Client: A tryptophan on one of the target's strands lies against my binder. What surrounds it? The target is an AraC family transcriptional regulator from Vibrionaceae, possibly just one domain: MKAQFEKVEYAQDSSWQLLIRRLESIPFEWHFHPEFELTLTLNSAGERYIGDTISEYGDYDLVLLGPNIPHTWQSRTSLDSGLEQRVYVLWFDMQWIQEVARLFPECRSVLPC

My 74-residue minibinder starts as: MEEEILKEARELGRKAMEEGFAKPGLSEDEIEEMLRALRELTKKLPEEYKEKAYEHFLIGFAEEIEKRKKEVKR

Computed backbone of the complex, before any changes:
């Protein structure tokens, strides 16, 4: 399956965008983008696919993603059927932080991470 | 009352960014610690207020990013 490029648009002179989704289920949508992503997923359980890793997730799933890493969630169930699943997605541009990580590669691979 | 909680949520977001990037590299552990504090702060609120609190948390995180970006770029 090919990952799809997702263009994130910023309004006004900001370097970030916040999206809040309310869903019956989280569909599999394999995407990547140059922005960093901080994603909080509530009232949802299923699998998340990040790069070549598949992990199970549950309520209050918090993930920090670096640039251009293909990713998606796919919900199997809500945890409270009386509520929607909620996904809070923050996209932000932080190329300067990526440069710091590049200069100190030991910190990226230090056990345990 | 709700205004105070939203203000605290925003502050927790700023701290999450600050703690998550306090050292070279990125640390989800520090961000999750602040998220746990937010969950405790909001556990007795109606769902709609919890949603606003999480939104303000993320806005605080984003604001700290903007601040630090300006300090580096100048």
């Amino acid at each position: 399956m090919k990952a799809q490029f997702e263009k994130v648009e910023y309004a006004q002179d900001s370097s970030w965008q916040l999206l809040i989704r309310r869903l019956e289920s989280i569909p599999f949508e394999w995407h990547f983008h140059p922005e960093f992503e901080l994603t909080l997923t509530l009232n949802s359980a299923g699998e998340r696919y990040i790069g070549d890793t598949i992990s199970e997730y549950g309520d209050y799933d918090l993930v920090l993603l670096g640039p251009n890493i293909p990713h998606t969630w796919q919900s199997r169930t809500s945890l409270d059927s009386g509520l929607e699943q909620r996904v809070y997605v923050l996209w932000f541009d932080m190329q300067w932080i990526q440069e710091v990580a590049r200069l100190f590669p030991e910190c990226r691979s230090v056990l345990p991470c | 009352m709700e205004e105070e909680i939203l203000k605290e949520a925003r502050e927790l977001g700023r701290k999450a960014m600050e703690e998550g990037f306090a050292k070279p590299g990125l640390s989800e552990d520090e961000i999750e610690e602040m998220l746990r504090a937010l969950r405790e702060l909001t556990k007795k609120l109606p769902e709609e207020y919890k949603e606003k609190a999480y939104e303000h948390f993320l806005i605080g995180f984003a604001e700290e990013i903007e601040k630090r970006k300006k300090e580096v770029k100048r």

Consultant: That is Trp16, beside a sheet rich in leucines and aromatics, which the binder's third helix lies across. The structures here are predicted, and every verdict on binding is calculated from them rather than measured. I call the best design so far the template.

Client: Pick the word for predicted binding with Tyr54→Lys and Glu66→Gln in the binder: stronger or weaker?

Consultant: Much weaker. Tyr54 rests on the target's Leu40 and Tyr60, while Glu66 hydrogen-bonds to its Ser15 and touches Trp16. The mutant finds no reliable pose. A charge in place of that ring may suit the greasy surface poorly, but either substitution could be responsible.

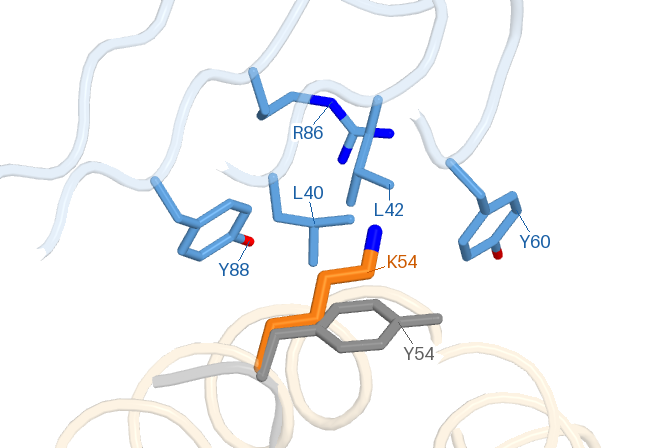
Tyr54→Lys, overlaid on the earlier pose near target Leu40 and Tyr60, with the old side chain gray, the new orange and target residues blue. Only one of the repeated predictions is pictured each time, with dashes for its possible hydrogen bonds; only those that persist from model to model count as bonds in the text.

Client: Are Glu51→Leu, Tyr54→His and Ile65→Ala together better, worse or the same as the template?

Consultant: Far worse, by prediction. The original residues meet the target's Tyr88, its Leu40 and Tyr60, and its Phe92, respectively. With all three altered, the binder has no dependable placement, and blame cannot be divided.

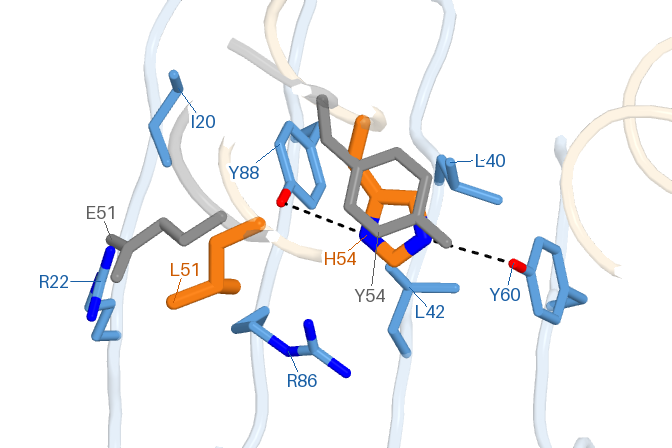
Glu51→Leu and Tyr54→His near target Leu40, Tyr60 and Tyr88.

Client: I worry that Glu28→Asp with Glu66→Asp might wreck binding. Should I?

Consultant: No, predicted binding improves, so this becomes the template. Position 28 has no steady contact either way. The shorter Asp66 trades hydrogen bonds to the target's Ser15 for one to Trp16, plausibly the source of the gain. Binder Leu58 also picks up target Leu40.

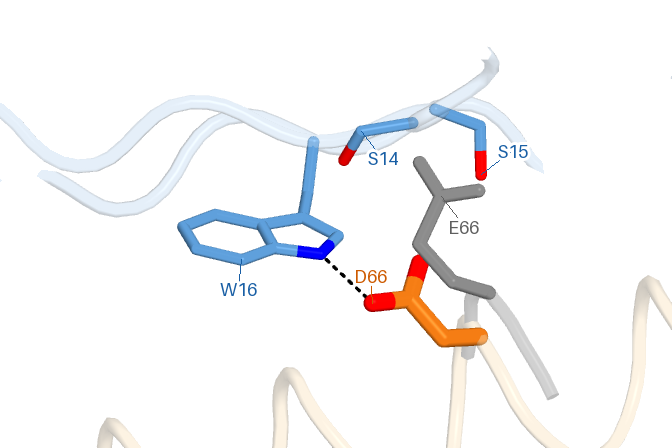
Glu66→Asp beside target Ser14, Ser15 and Trp16.

Client: Is Tyr54→His plus Leu58→Phe neutral?

Consultant: No, it is predicted to be detrimental. His54 exchanges the target's Leu40 and Leu62 for Leu42 and Tyr88, and hydrogen-bonds to Tyr60. Phe58 adds target Leu18 and Leu90 to leucine's Leu38, Leu40 and Tyr88. However, the binder shifts, and its Phe21 leaves target Phe36, which may offset the extra packing.

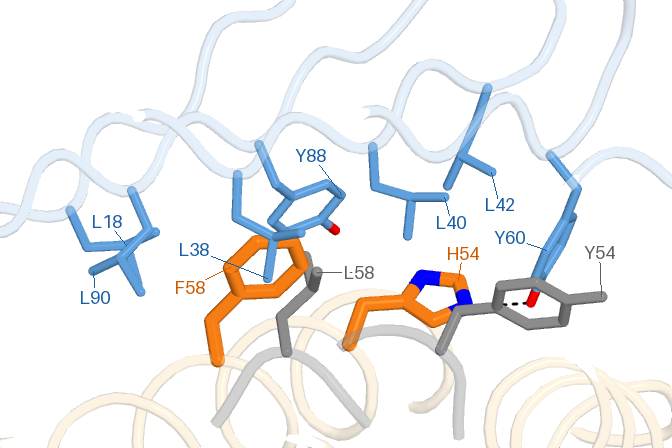
Leu58→Phe and Tyr54→His among target Leu18, Leu40, Tyr60 and Leu90.

Client: Stronger or weaker with Lys23→Asn, Pro46→Thr and Leu58→Phe?

Consultant: Weaker, as modelled. Loop positions 23 and 46 make no lasting contact before or after. Phe58 reaches the same target leucines, but the pose moves again, and binder Phe21 loses target Phe36 and Phe92 while gaining Ile97. Perhaps the larger ring gains in one place at another's expense.

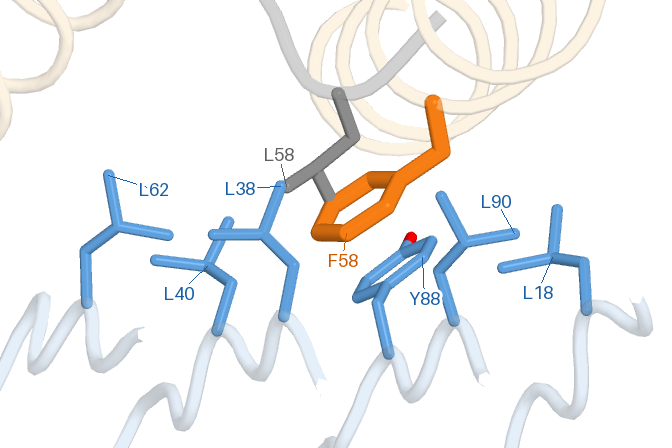
Leu58→Phe amid target Leu18, Leu38, Leu40, Tyr88 and Leu90.

Client: How do Leu38→Phe and Glu51→Gln in the binder compare with the template?

Consultant: They are predicted to be worse. Either residue at 38 only grazes target Leu62. Glu51 forms a salt bridge with target Arg86, which uncharged glutamine reduces to a hydrogen bond. Lost charge pairing is the likelier explanation.

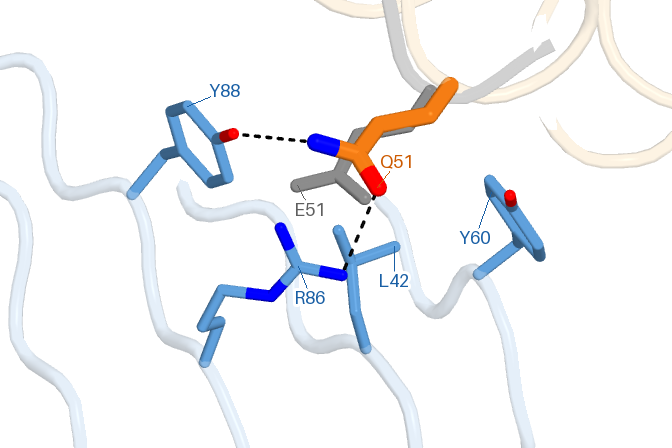
Glu51→Gln near target Leu42, Tyr60, Arg86 and Tyr88.

Client: Should I fear for binding with Glu51→Asp and Tyr54→Glu?

Consultant: Yes, it is predicted to worsen. In a shifted pose, Asp51 pairs with target Arg22 as well as Arg86. Glu54 hydrogen-bonds to target Tyr60, but puts a carboxylate against Leu40 and Leu42. Covering those leucines with a charge instead of a ring probably costs something.

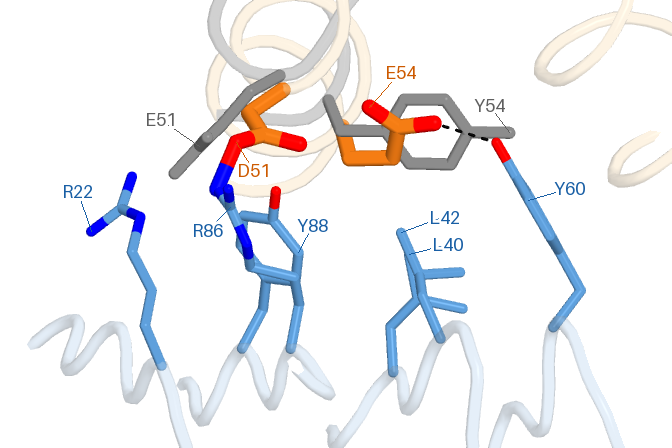
Glu51→Asp and Tyr54→Glu near target Arg22, Leu40, Tyr60 and Arg86, with the old binder overlaid on the new pose.

Client: Is the combination of Gly20→Phe, Leu58→Phe and Ala62→Gly neutral?

Consultant: No, it is predicted to be beneficial, and all three enter the template. Gly20 has no steady contact, whereas Phe20 nestles against target Phe36, Leu64, Phe92 and Met94. Phe58 again adds target Leu18 and Leu90. Gly62 swaps alanine's packing on target Trp16 and Leu90 for a backbone hydrogen bond to Trp16. The pose shifts, and Phe20 may succeed by covering what binder Phe21 vacates, though no substitution is isolated.

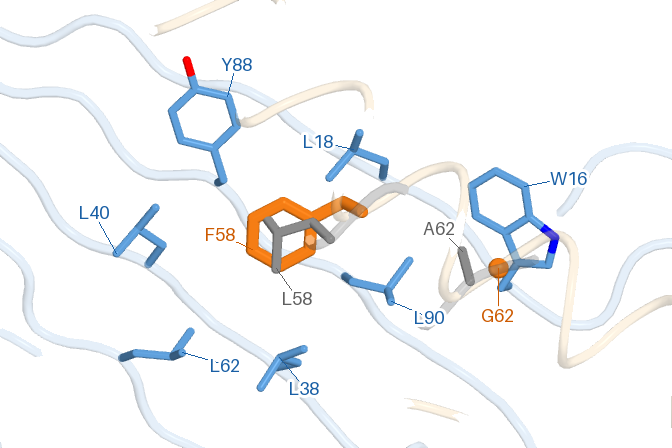
Leu58→Phe and Ala62→Gly near target Trp16, Leu18, Leu38 and Leu90.

Client: Stronger or weaker with Gly62→Trp and Asp66→Phe?

Consultant: Far weaker in the prediction. Both template residues hydrogen-bond to target Trp16, and the mutant has no convincing pose. Two large rings probably crowd this close approach, and phenylalanine cannot replace aspartate's hydrogen bond.

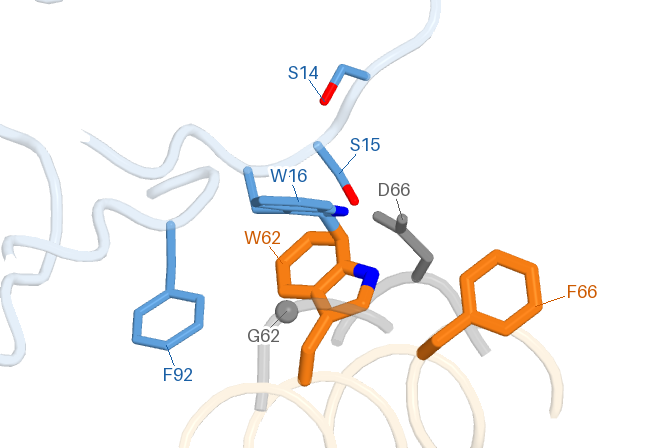
Gly62→Trp and Asp66→Phe near target Ser15, Trp16 and Phe92.

Client: Better, worse or the same with Glu47→Gln, Tyr54→His and Lys73→Leu?

Consultant: About the same, as computed, so the template stays. Gln47 gives up a salt bridge to target Arg86. His54 keeps tyrosine's contacts with target Leu40, Leu42 and Tyr88 and its hydrogen bond to Tyr60, so a smaller polar ring seems adequate. Position 73 goes from no steady contact to brushing target Val100.

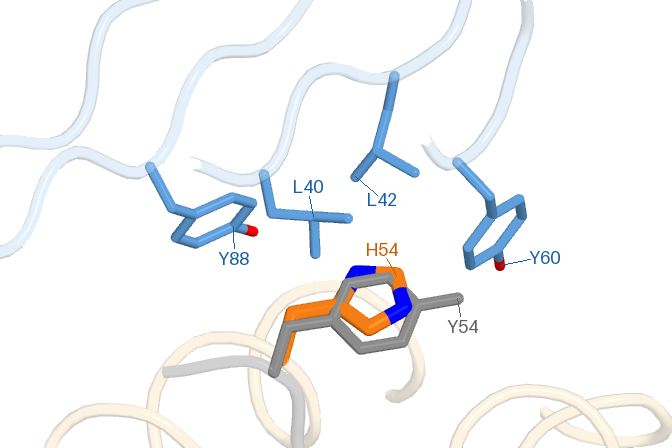
Tyr54→His against target Leu40, Leu42, Tyr60 and Tyr88.

Client: Might Phe58→Leu, Phe61→Ile and Arg68→Leu spoil binding?

Consultant: Yes, it is expected to weaken. Leu58 loses target Leu40 and Leu90, and Ile61 loses target Leu38 and Phe92, keeping only Leu90. Position 68 just skims target Trp96 either way. The binder also shifts, suggesting that these smaller side chains underfill the hydrophobic center.

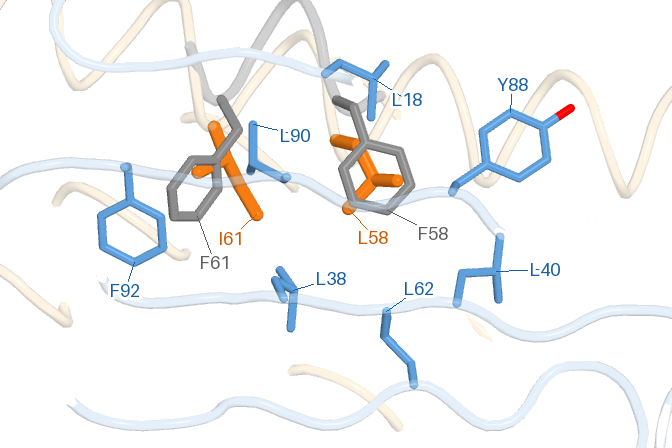
Phe58→Leu and Phe61→Ile over target Leu38, Leu40, Leu90 and Phe92.

Client: Are Glu47→Gln and Tyr54→His neutral on their own?

Consultant: Yes, roughly neutral by prediction. Gln47 leans on target Leu83 instead of pairing with Arg86. His54 covers tyrosine's patch, this time without the hydrogen bond to target Tyr60. Both polar links look dispensable here, and Lys73→Leu apparently adds little.

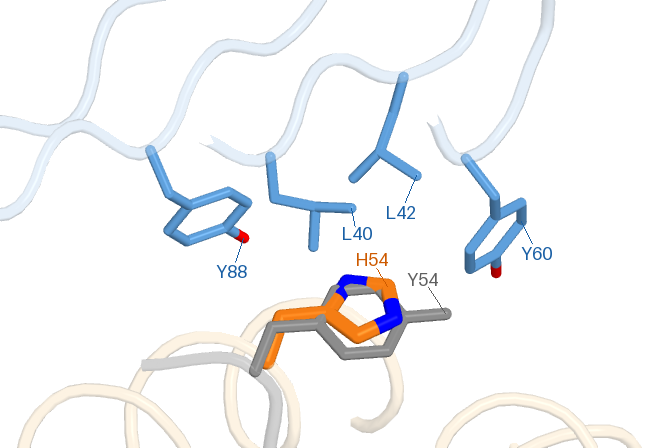
Tyr54→His beside target Leu40, Leu42, Tyr60 and Tyr88.

Client: Stronger or weaker with Phe20→Tyr, Glu51→Ser and Val72→Met?

Consultant: Predicted to be much weaker. Tyr20 holds none of phenylalanine's contacts, perhaps because its hydroxyl suits the nonpolar patch poorly. Ser51 replaces salt bridges to target Arg22 and Arg86 with a hydrogen bond to Arg86. Met72 keeps target Trp96 but loses Val100. These losses may compound.

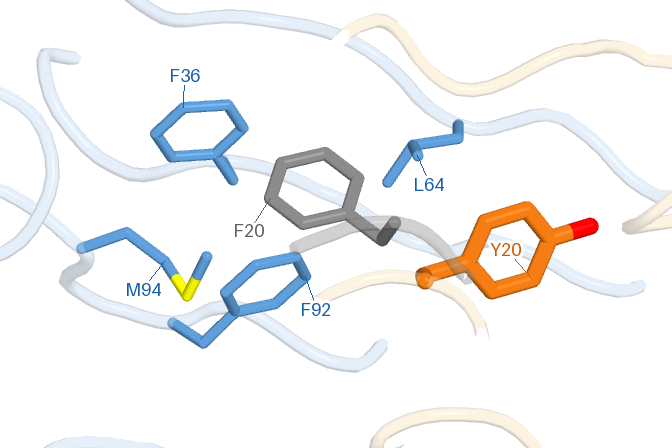
Phe20→Tyr near target Phe36, Leu64, Phe92 and Met94.

Client: Where do Phe20→Val and Leu26→Ile stand against the template?

Consultant: Below it in predicted binding. Val20 leaves the patch around target Phe36 and Phe92 for Phe104. Ile26 leaves target Leu64 for Phe104 and Arg108. Valine is probably too small to fill the ring's place, and the new contacts seem not to compensate.

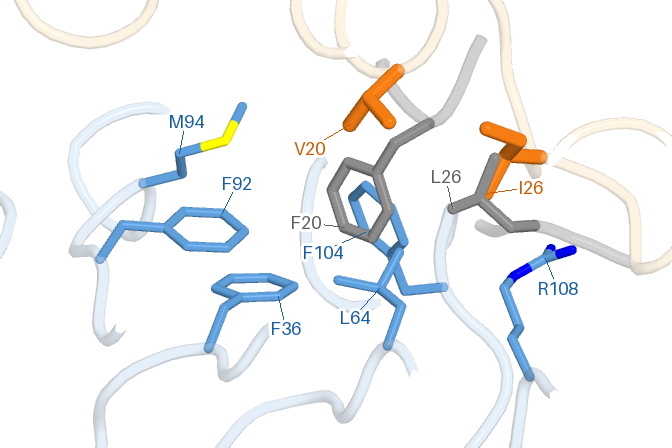
Phe20→Val and Leu26→Ile with target Phe36, Leu64, Phe92, Phe104 and Arg108.

Client: Should Leu35→Arg with Glu47→Asp worry me?

Consultant: No, predicted binding is about unchanged. Arg35 rests on target Tyr60 and Leu62 as leucine does, presumably through its hydrocarbon stem. Asp47 loses the bridge to target Arg86, again with no evident penalty. The template stays.

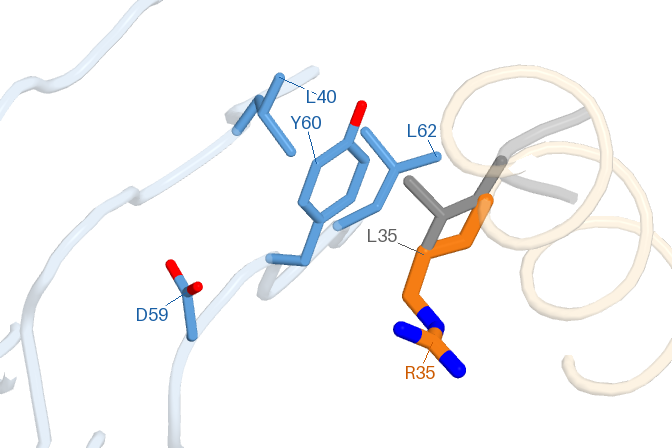
Leu35→Arg near target Asp59, Tyr60 and Leu62.

Client: Is Glu63→Leu plus Val72→Ala neutral?

Consultant: Yes, approximately neutral as modelled, so neither is kept. Position 63 hardly reaches target Trp16 with either residue. Ala72 retains target Trp96 and loses Val100, suggesting that this outer contact matters little.

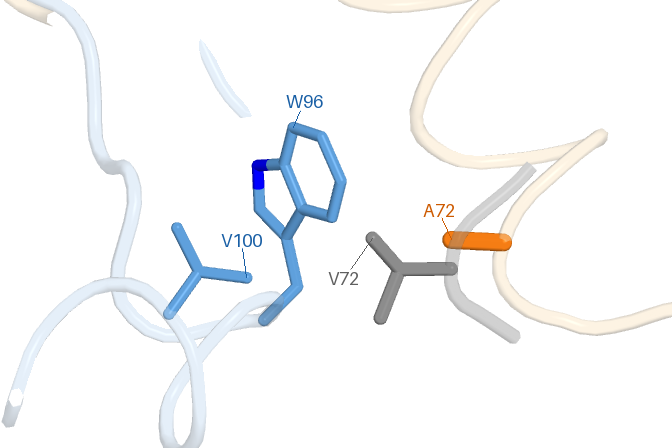
Val72→Ala beside target Trp96 and Val100.

Client: Stronger or weaker with Phe58→Tyr, Glu63→Arg and Lys69→Arg?

Consultant: Weaker, by prediction. Tyr58 keeps the ring's packing and adds hydrogen bonds to the backbone of target Leu38, Leu40 and Tyr88. Arg63 remains marginal. Arg69 stays on target Trp96 and also reaches Ser14 and the Asp13 backbone. The contacts don't explain the decline, though burying a hydroxyl may cost more than its bonds repay.

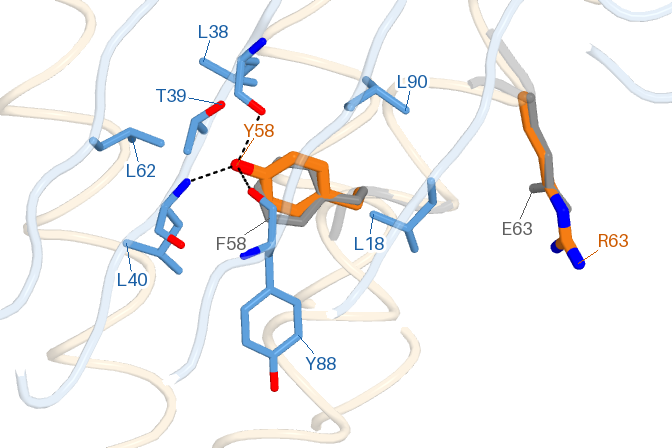
Phe58→Tyr and Glu63→Arg, with target Leu18, Leu38, Leu40, Tyr88 and Leu90.

Client: Which design comes out best overall?

Consultant: The one carrying Gly20→Phe, Glu28→Asp, Leu58→Phe, Ala62→Gly and Glu66→Asp. Its interface is confidently modelled, and its predicted binding is far better than the start's. It reads: MEEEILKEARELGRKAMEEFFAKPGLSDDEIEEMLRALRELTKKLPEEYKEKAYEHFFIGFGEEIDKRKKEVKR

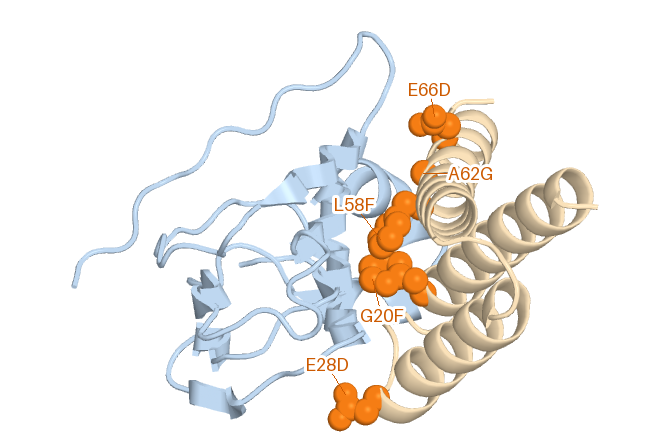
The final complex, with the target pale blue, the binder pale orange and side chains that differ from the start as orange spheres.

Client: So what does this target want from a binder?

Consultant: The predictions favor broad nonpolar coverage with polar anchors at the edges, though every mutant combines substitutions, so individual roles are inferred. Binder Phe58 and Phe61 cover the sheet around target Leu38 and Leu90, while Phe20 fills the patch by target Phe36 and Met94. Phe58 appears in an improvement only alongside Phe20 and Gly62.

Near target Trp16, they favor glycine at binder position 62 and a short hydrogen-bonding aspartate at 66. Binder position 51 suits an acid facing target Arg22 and Arg86, and 54 suits a ring, tyrosine or histidine. Binder positions 35, 47, 63, 72 and 73 tolerate some change.

They disfavor shrinking the phenylalanines, adding hydroxyls at binder positions 20 or 58, placing lysine or glutamate at 54, removing the charge at 51, and putting bulky rings at 62 and 66 against the target's Trp16.